Editing a minibinder for a Parabasalia nitroreductase family protein

A tyrosine, sharing a helical stretch with a phenylalanine and a histidine, is the landmark of this site on a nitroreductase family protein from Parabasalia. All structures and binding outcomes here are computer predictions, with nothing measured in an experiment.

The target sequence: MDVLLKRRSVRMFDPNFNIPREDLEKIMTAAQNYPCSYGRQEVDFVVCTNKELLQNLSDQLHHNIPEFEHYLDNRIAELHVKQTIWCDATCVVFLVSNKTKNFHADSKEMNMGEAGMSVIAAAEALGYNTLPVLMPANPAASEFTAKALNIPKEDLGLSIALGKALPEWKDHLQEKEIKSNVKYIE

The starting binder, 94 residues long: GFFNFDDDDDDFFFFMVFFKFQEKVNKKYKKFYKKGKTLDDLADDMPDDFDDEDQKDFYKAFAKAAKKMPGGNNEKDLRKAFAEAMSAMMDKYF

The model cannot place this binder on the target with confidence. Each round edits the parent sequence, the best design so far, and is compared with it.

Q: What does D6E+F19W+Q22D do to the starting binder?

A: The result is expected to be a weaker binder and is dropped. These edits, one in a loop and two in helix 1, leave the pose uncertain, so contacts cannot explain the loss.

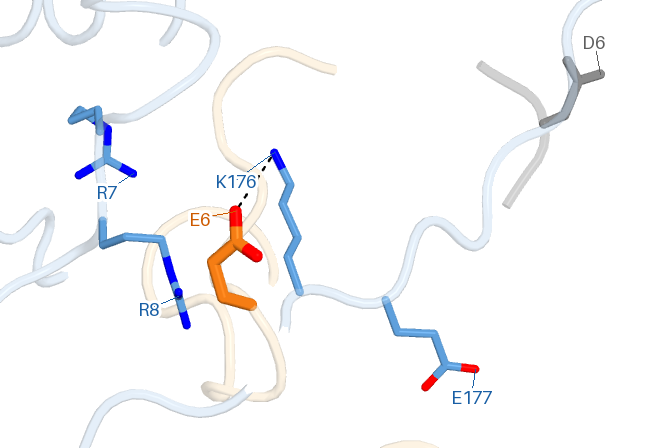
D6E near target Arg7, Arg8, Lys176 and Glu177, with the old binder laid onto the new pose, the old side chain gray, the new one orange and target residues blue. The close-ups each come from a single predicted structure, whose polar contacts are dashed; the description keeps to bonds found in a majority of the models.

Q: How does N26Y, in helix 1, fare?

A: Predicted binding is about the same. The new ring finds no consistent partner on the target, and the parent sequence stays.

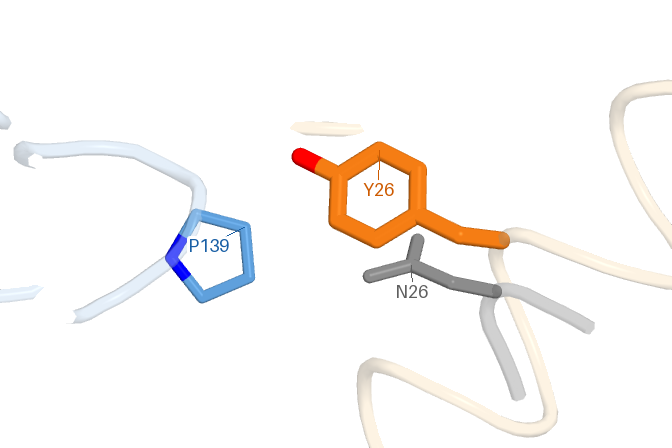
N26Y with target Pro139.

Q: What about S87D, in helix 4?

A: This design is expected to be a stronger binder and becomes the parent sequence. A defined pose appears, with binder Asp87 lying against target His70 and hydrogen bonding to it. A carboxylate reaches farther than serine's hydroxyl and accepts hydrogen bonds well, which may help anchor the helix.

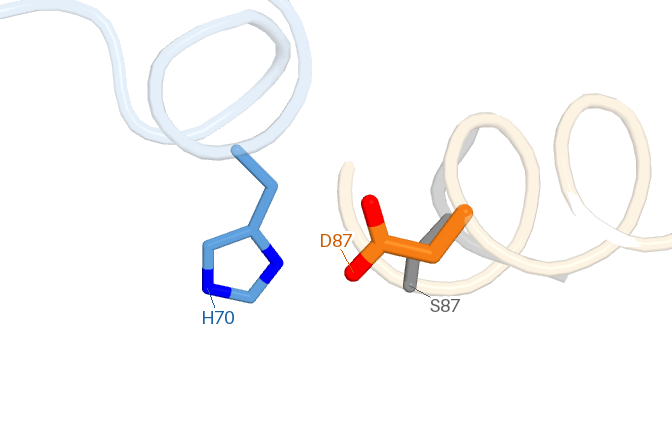
S87D with target His70.

Q: What happens with F15L, in helix 1?

A: Expected binding is essentially unchanged, and the edit is not kept. Leucine touches target Phe68, Tyr71 and Met135 just as phenylalanine does, suggesting that this greasy patch needs hydrophobic bulk more than a ring. Elsewhere, binder Arg79 loses contact with target Pro66.

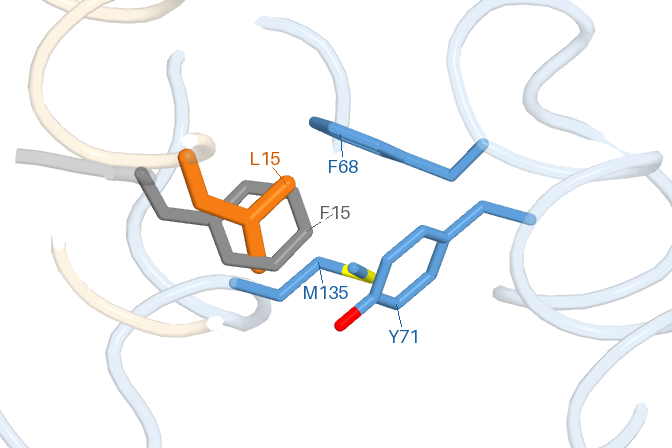
F15L with target Phe68, Tyr71 and Met135.

Q: And D11S+F12M+R79K, across helices 1 and 4?

A: A far weaker binder is expected, so the parent sequence stands. In it, binder Asp11 forms salt bridges with target Arg11 and Arg75 and a hydrogen bond with Tyr71. Binder Phe12 rests on target Pro132, Leu134 and Leu158, while binder Arg79 touches target Pro66 and pairs with Glu67. The variant has no reliable pose. Losing the acid is a plausible cause, but no edit is isolated.

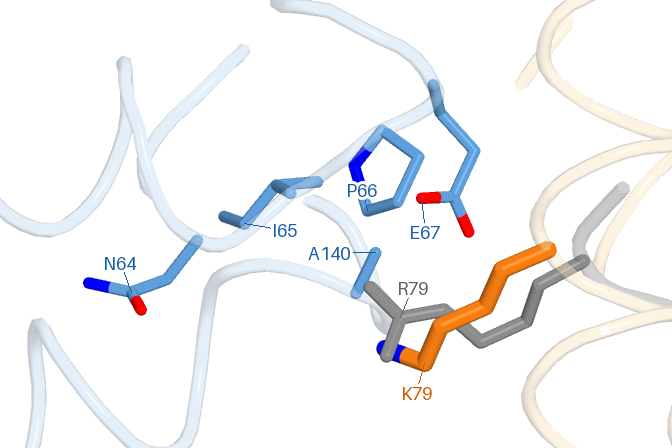
R79K with target Pro66, Glu67 and Ala140.

Q: What follows from D8G, early in helix 1?

A: The prediction stays about level, and Asp8 remains. That binder aspartate forms a salt bridge with target Arg8 and hydrogen bonds with Ser9. Glycine instead makes a backbone hydrogen bond to target Arg11, which may offset their loss.

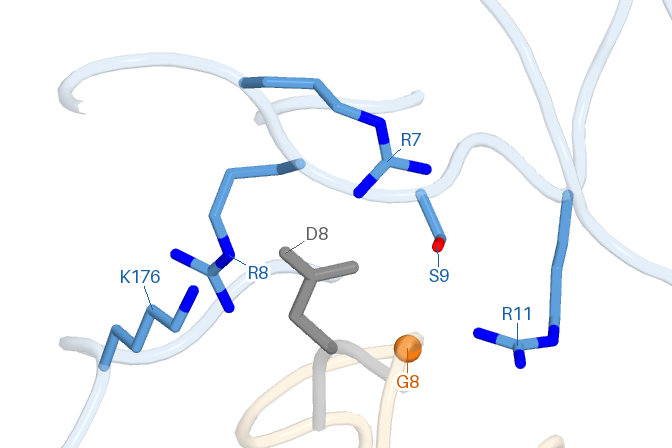
D8G with target Arg8, Ser9 and Arg11.

Q: What is the effect of F18Y, in helix 1?

A: It is expected to give a weaker binder and is set aside. Binder Phe18 lies against target Glu67 and Phe68, whereas with tyrosine the pose becomes uncertain. The added hydroxyl may lack room or a good hydrogen bond partner.

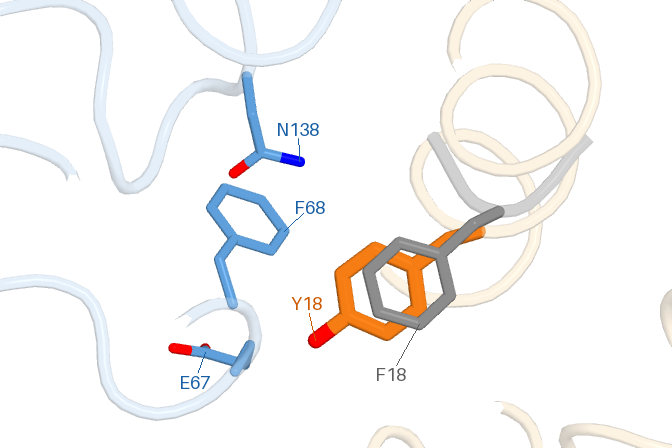
F18Y with target Glu67, Phe68 and Asn138.

Q: How does F19N+D57V+R79H compare?

A: The trio is expected to make a stronger binder and is carried forward. Binder Phe19 contacts target Phe68, Leu134, Met135 and Asn138; asparagine instead hydrogen bonds to Asn138 and touches Pro139, plausibly suiting this more polar loop. Binder His79 trades arginine's salt bridge with target Glu67 for a hydrogen bond, and touches Ala140 in place of Pro66. Position 57, in helix 3, has no lasting target contact either way. Binder Phe3 also meets target Arg75, while binder Phe18 leaves target Phe68. The credit cannot be divided among the edits.

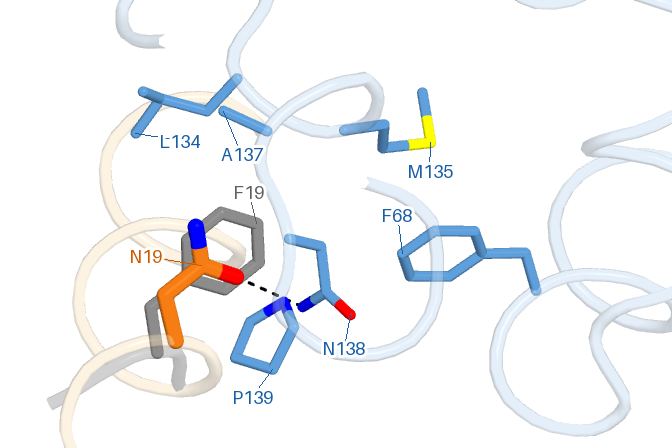
F19N with target Phe68, Leu134, Met135, Asn138 and Pro139.

Q: What does F18Y do in this parent sequence?

A: Here a far weaker binder is expected, and Phe18 stays. Although that binder ring now touches only target Glu67, tyrosine again leaves no dependable pose. The hydroxyl seems poorly tolerated in both backgrounds.

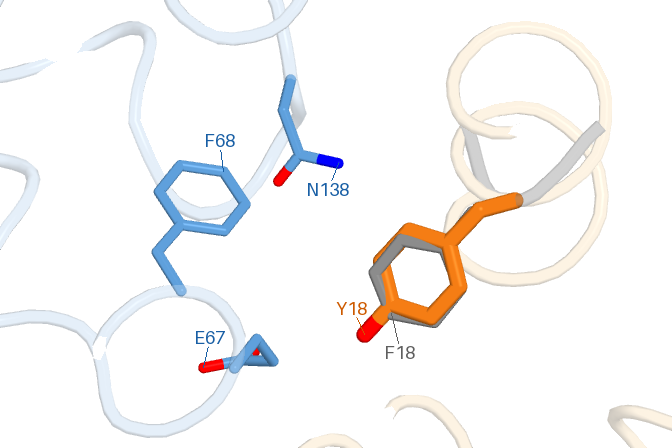
F18Y with target Glu67, Phe68 and Asn138.

Q: What comes of D11N+M16V+H79K?

A: This variant is expected to be a much weaker binder and is discarded. The model can no longer place it confidently. Neutral asparagine cannot keep binder Asp11's salt bridges to target Arg11 and Arg75. The edits also replace binder Met16, which rests on target Leu134, and binder His79, which bonds to target Glu67. Both rounds that remove the charge at 11 also put lysine at 79, so either could be responsible.

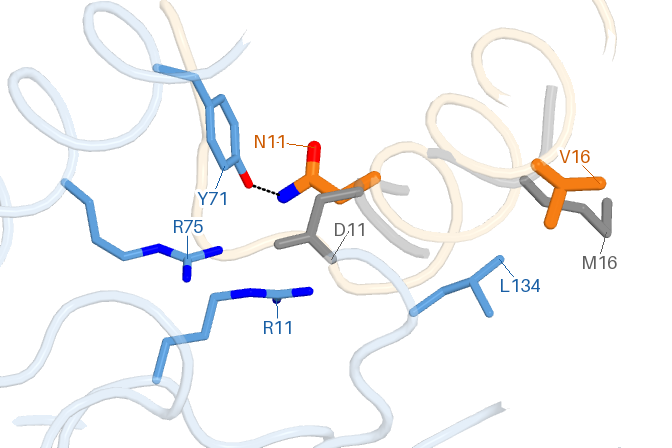
D11N and M16V with target Arg11, Tyr71, Arg75 and Leu134.

Q: And D11E on its own?

A: A stronger binder is expected, making this the parent sequence. Glutamate keeps the salt bridges to target Arg11 and Arg75 and the hydrogen bond to Tyr71, and now also packs against Arg11 and Tyr71. Its extra methylene seems to improve the fit while preserving the charge. Binder Phe12 also gains contact with target Pro132.

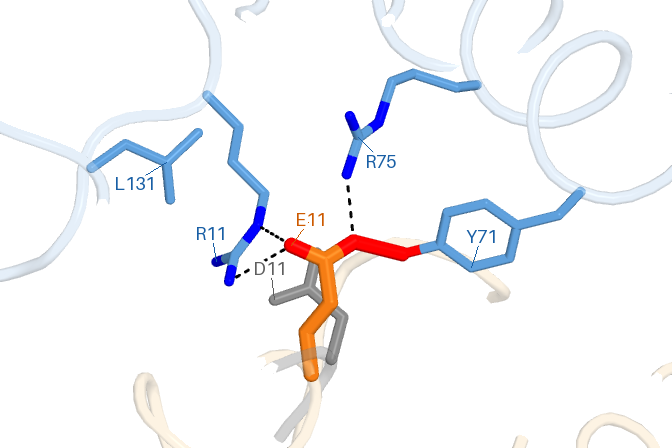
D11E with target Arg11, Tyr71 and Arg75.

Q: Where does F5L+D8P+F12L+Y29F lead?

A: To a design expected to be a stronger binder, so all four edits are kept. Binder loop position 5 exchanges contact with target Tyr71 for a backbone hydrogen bond to Arg11. Binder Pro8 gives up aspartate's salt bridge and hydrogen bonds but nestles against target Ser9, Arg11 and Trp169; proline often suits the start of a helix. Binder Leu12 retains target Pro132 but not Leu134 or Leu158, and position 29 makes no stable target contact.

Nearby, binder Asp9 bonds to target Ser9, binder Met16 meets target Leu134, and binder Asp6 comes close to the like charge of target Glu78. No single edit can claim the gain.

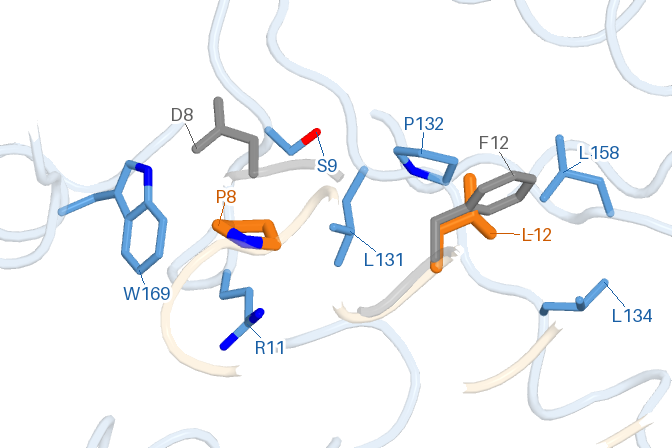
D8P and F12L with target Ser9, Arg11, Pro132, Leu134, Leu158 and Trp169.

Q: What does N26L+D51E+M90A bring?

A: It is expected to yield a weaker binder and is not adopted. Binder Leu26 sits on target Pro139, which asparagine only grazes, and loop position 51 has no persistent target contact. In helix 4, alanine loses methionine's contacts with target His70 and Tyr71, and binder Asp87 stops packing against His70. That lost packing is the likeliest cause, though M90A is not tested alone.

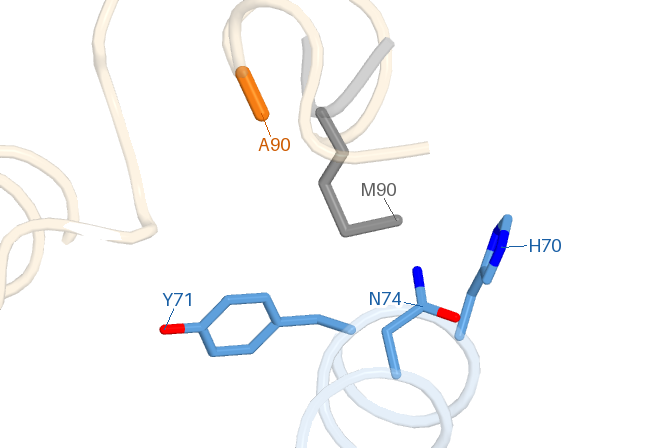
M90A with target His70, Tyr71 and Asn74.

Q: How does D6K+N73I+E75D turn out?

A: The new sequence is expected to be a stronger binder and takes over as the parent sequence. Binder Lys6 removes the acid near target Glu78 and makes a backbone hydrogen bond to Arg11. Binder positions 73 and 75 hold no steady target contact before or after, and binder Asp9 loses a salt bridge with target Lys176. Relief of repulsion may explain the gain, but the other edits could contribute.

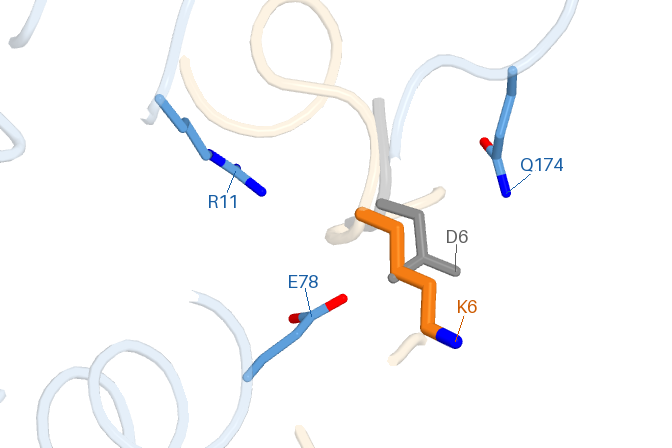
D6K with target Arg11, Glu78 and Gln174.

Q: What about F94N, at the binder's C terminus?

A: Expect a weaker binder, according to the model, so Phe94 stays. Its ring lies against target Asn74 and Glu78, while the smaller asparagine keeps no regular contact. Broad packing appears to matter here even against polar residues.

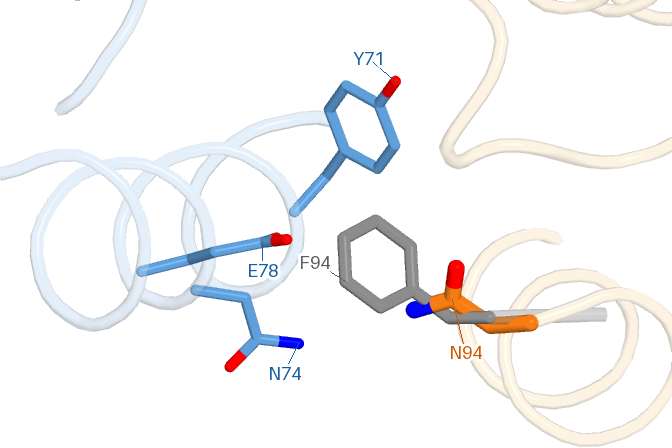
F94N with target Tyr71, Asn74 and Glu78.

The best design overall comes from the D6K+N73I+E75D round. It has a confidently modelled interface and is expected to be a far stronger binder than the start.

Its sequence: GFFNLKDPDDELFFFMVFNKFQEKVNKKFKKFYKKGKTLDDLADDMPDDFDDEDQKVFYKAFAKAAKKMPGGINDKDLHKAFAEAMDAMMDKYF

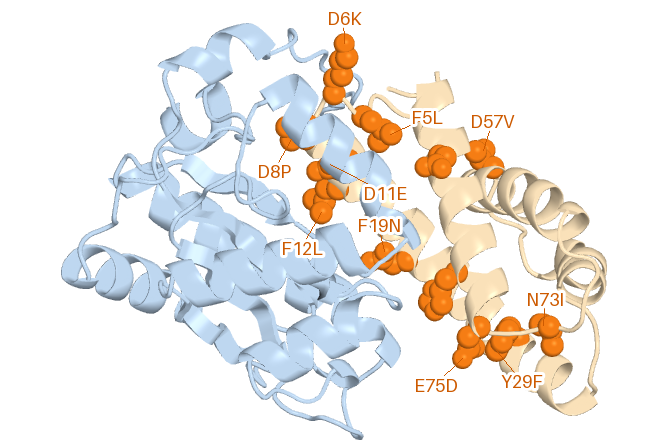
The final complex, with the target pale blue, the binder pale orange and side chains that differ from the start as orange spheres.

Q: What does this target want from a binder?

A: The predictions favor an interface carried by helices 1 and 4. Single edits support glutamate at binder position 11, between target Arg11, Arg75 and Tyr71, and aspartate at 87, facing target His70. They also support phenylalanine at binder positions 18 and 94, against target Glu67 and Asn74 respectively. At binder position 15, either phenylalanine or leucine covers target Phe68, Tyr71 and Met135.

Grouped edits give softer support to binder Pro8 by target Trp169, Asn19 by target Asn138, His79 by target Glu67 and Met90 on target His70 and Tyr71. Hydrophobic side chains at binder positions 12 and 16 cover target Pro132 and Leu134.

The predictions argue against tyrosine at binder position 18 and asparagine at 94. More tentatively, they disfavor an uncharged residue at 11, lysine at 79, alanine at 90 and an acid at 6, close to target Glu78.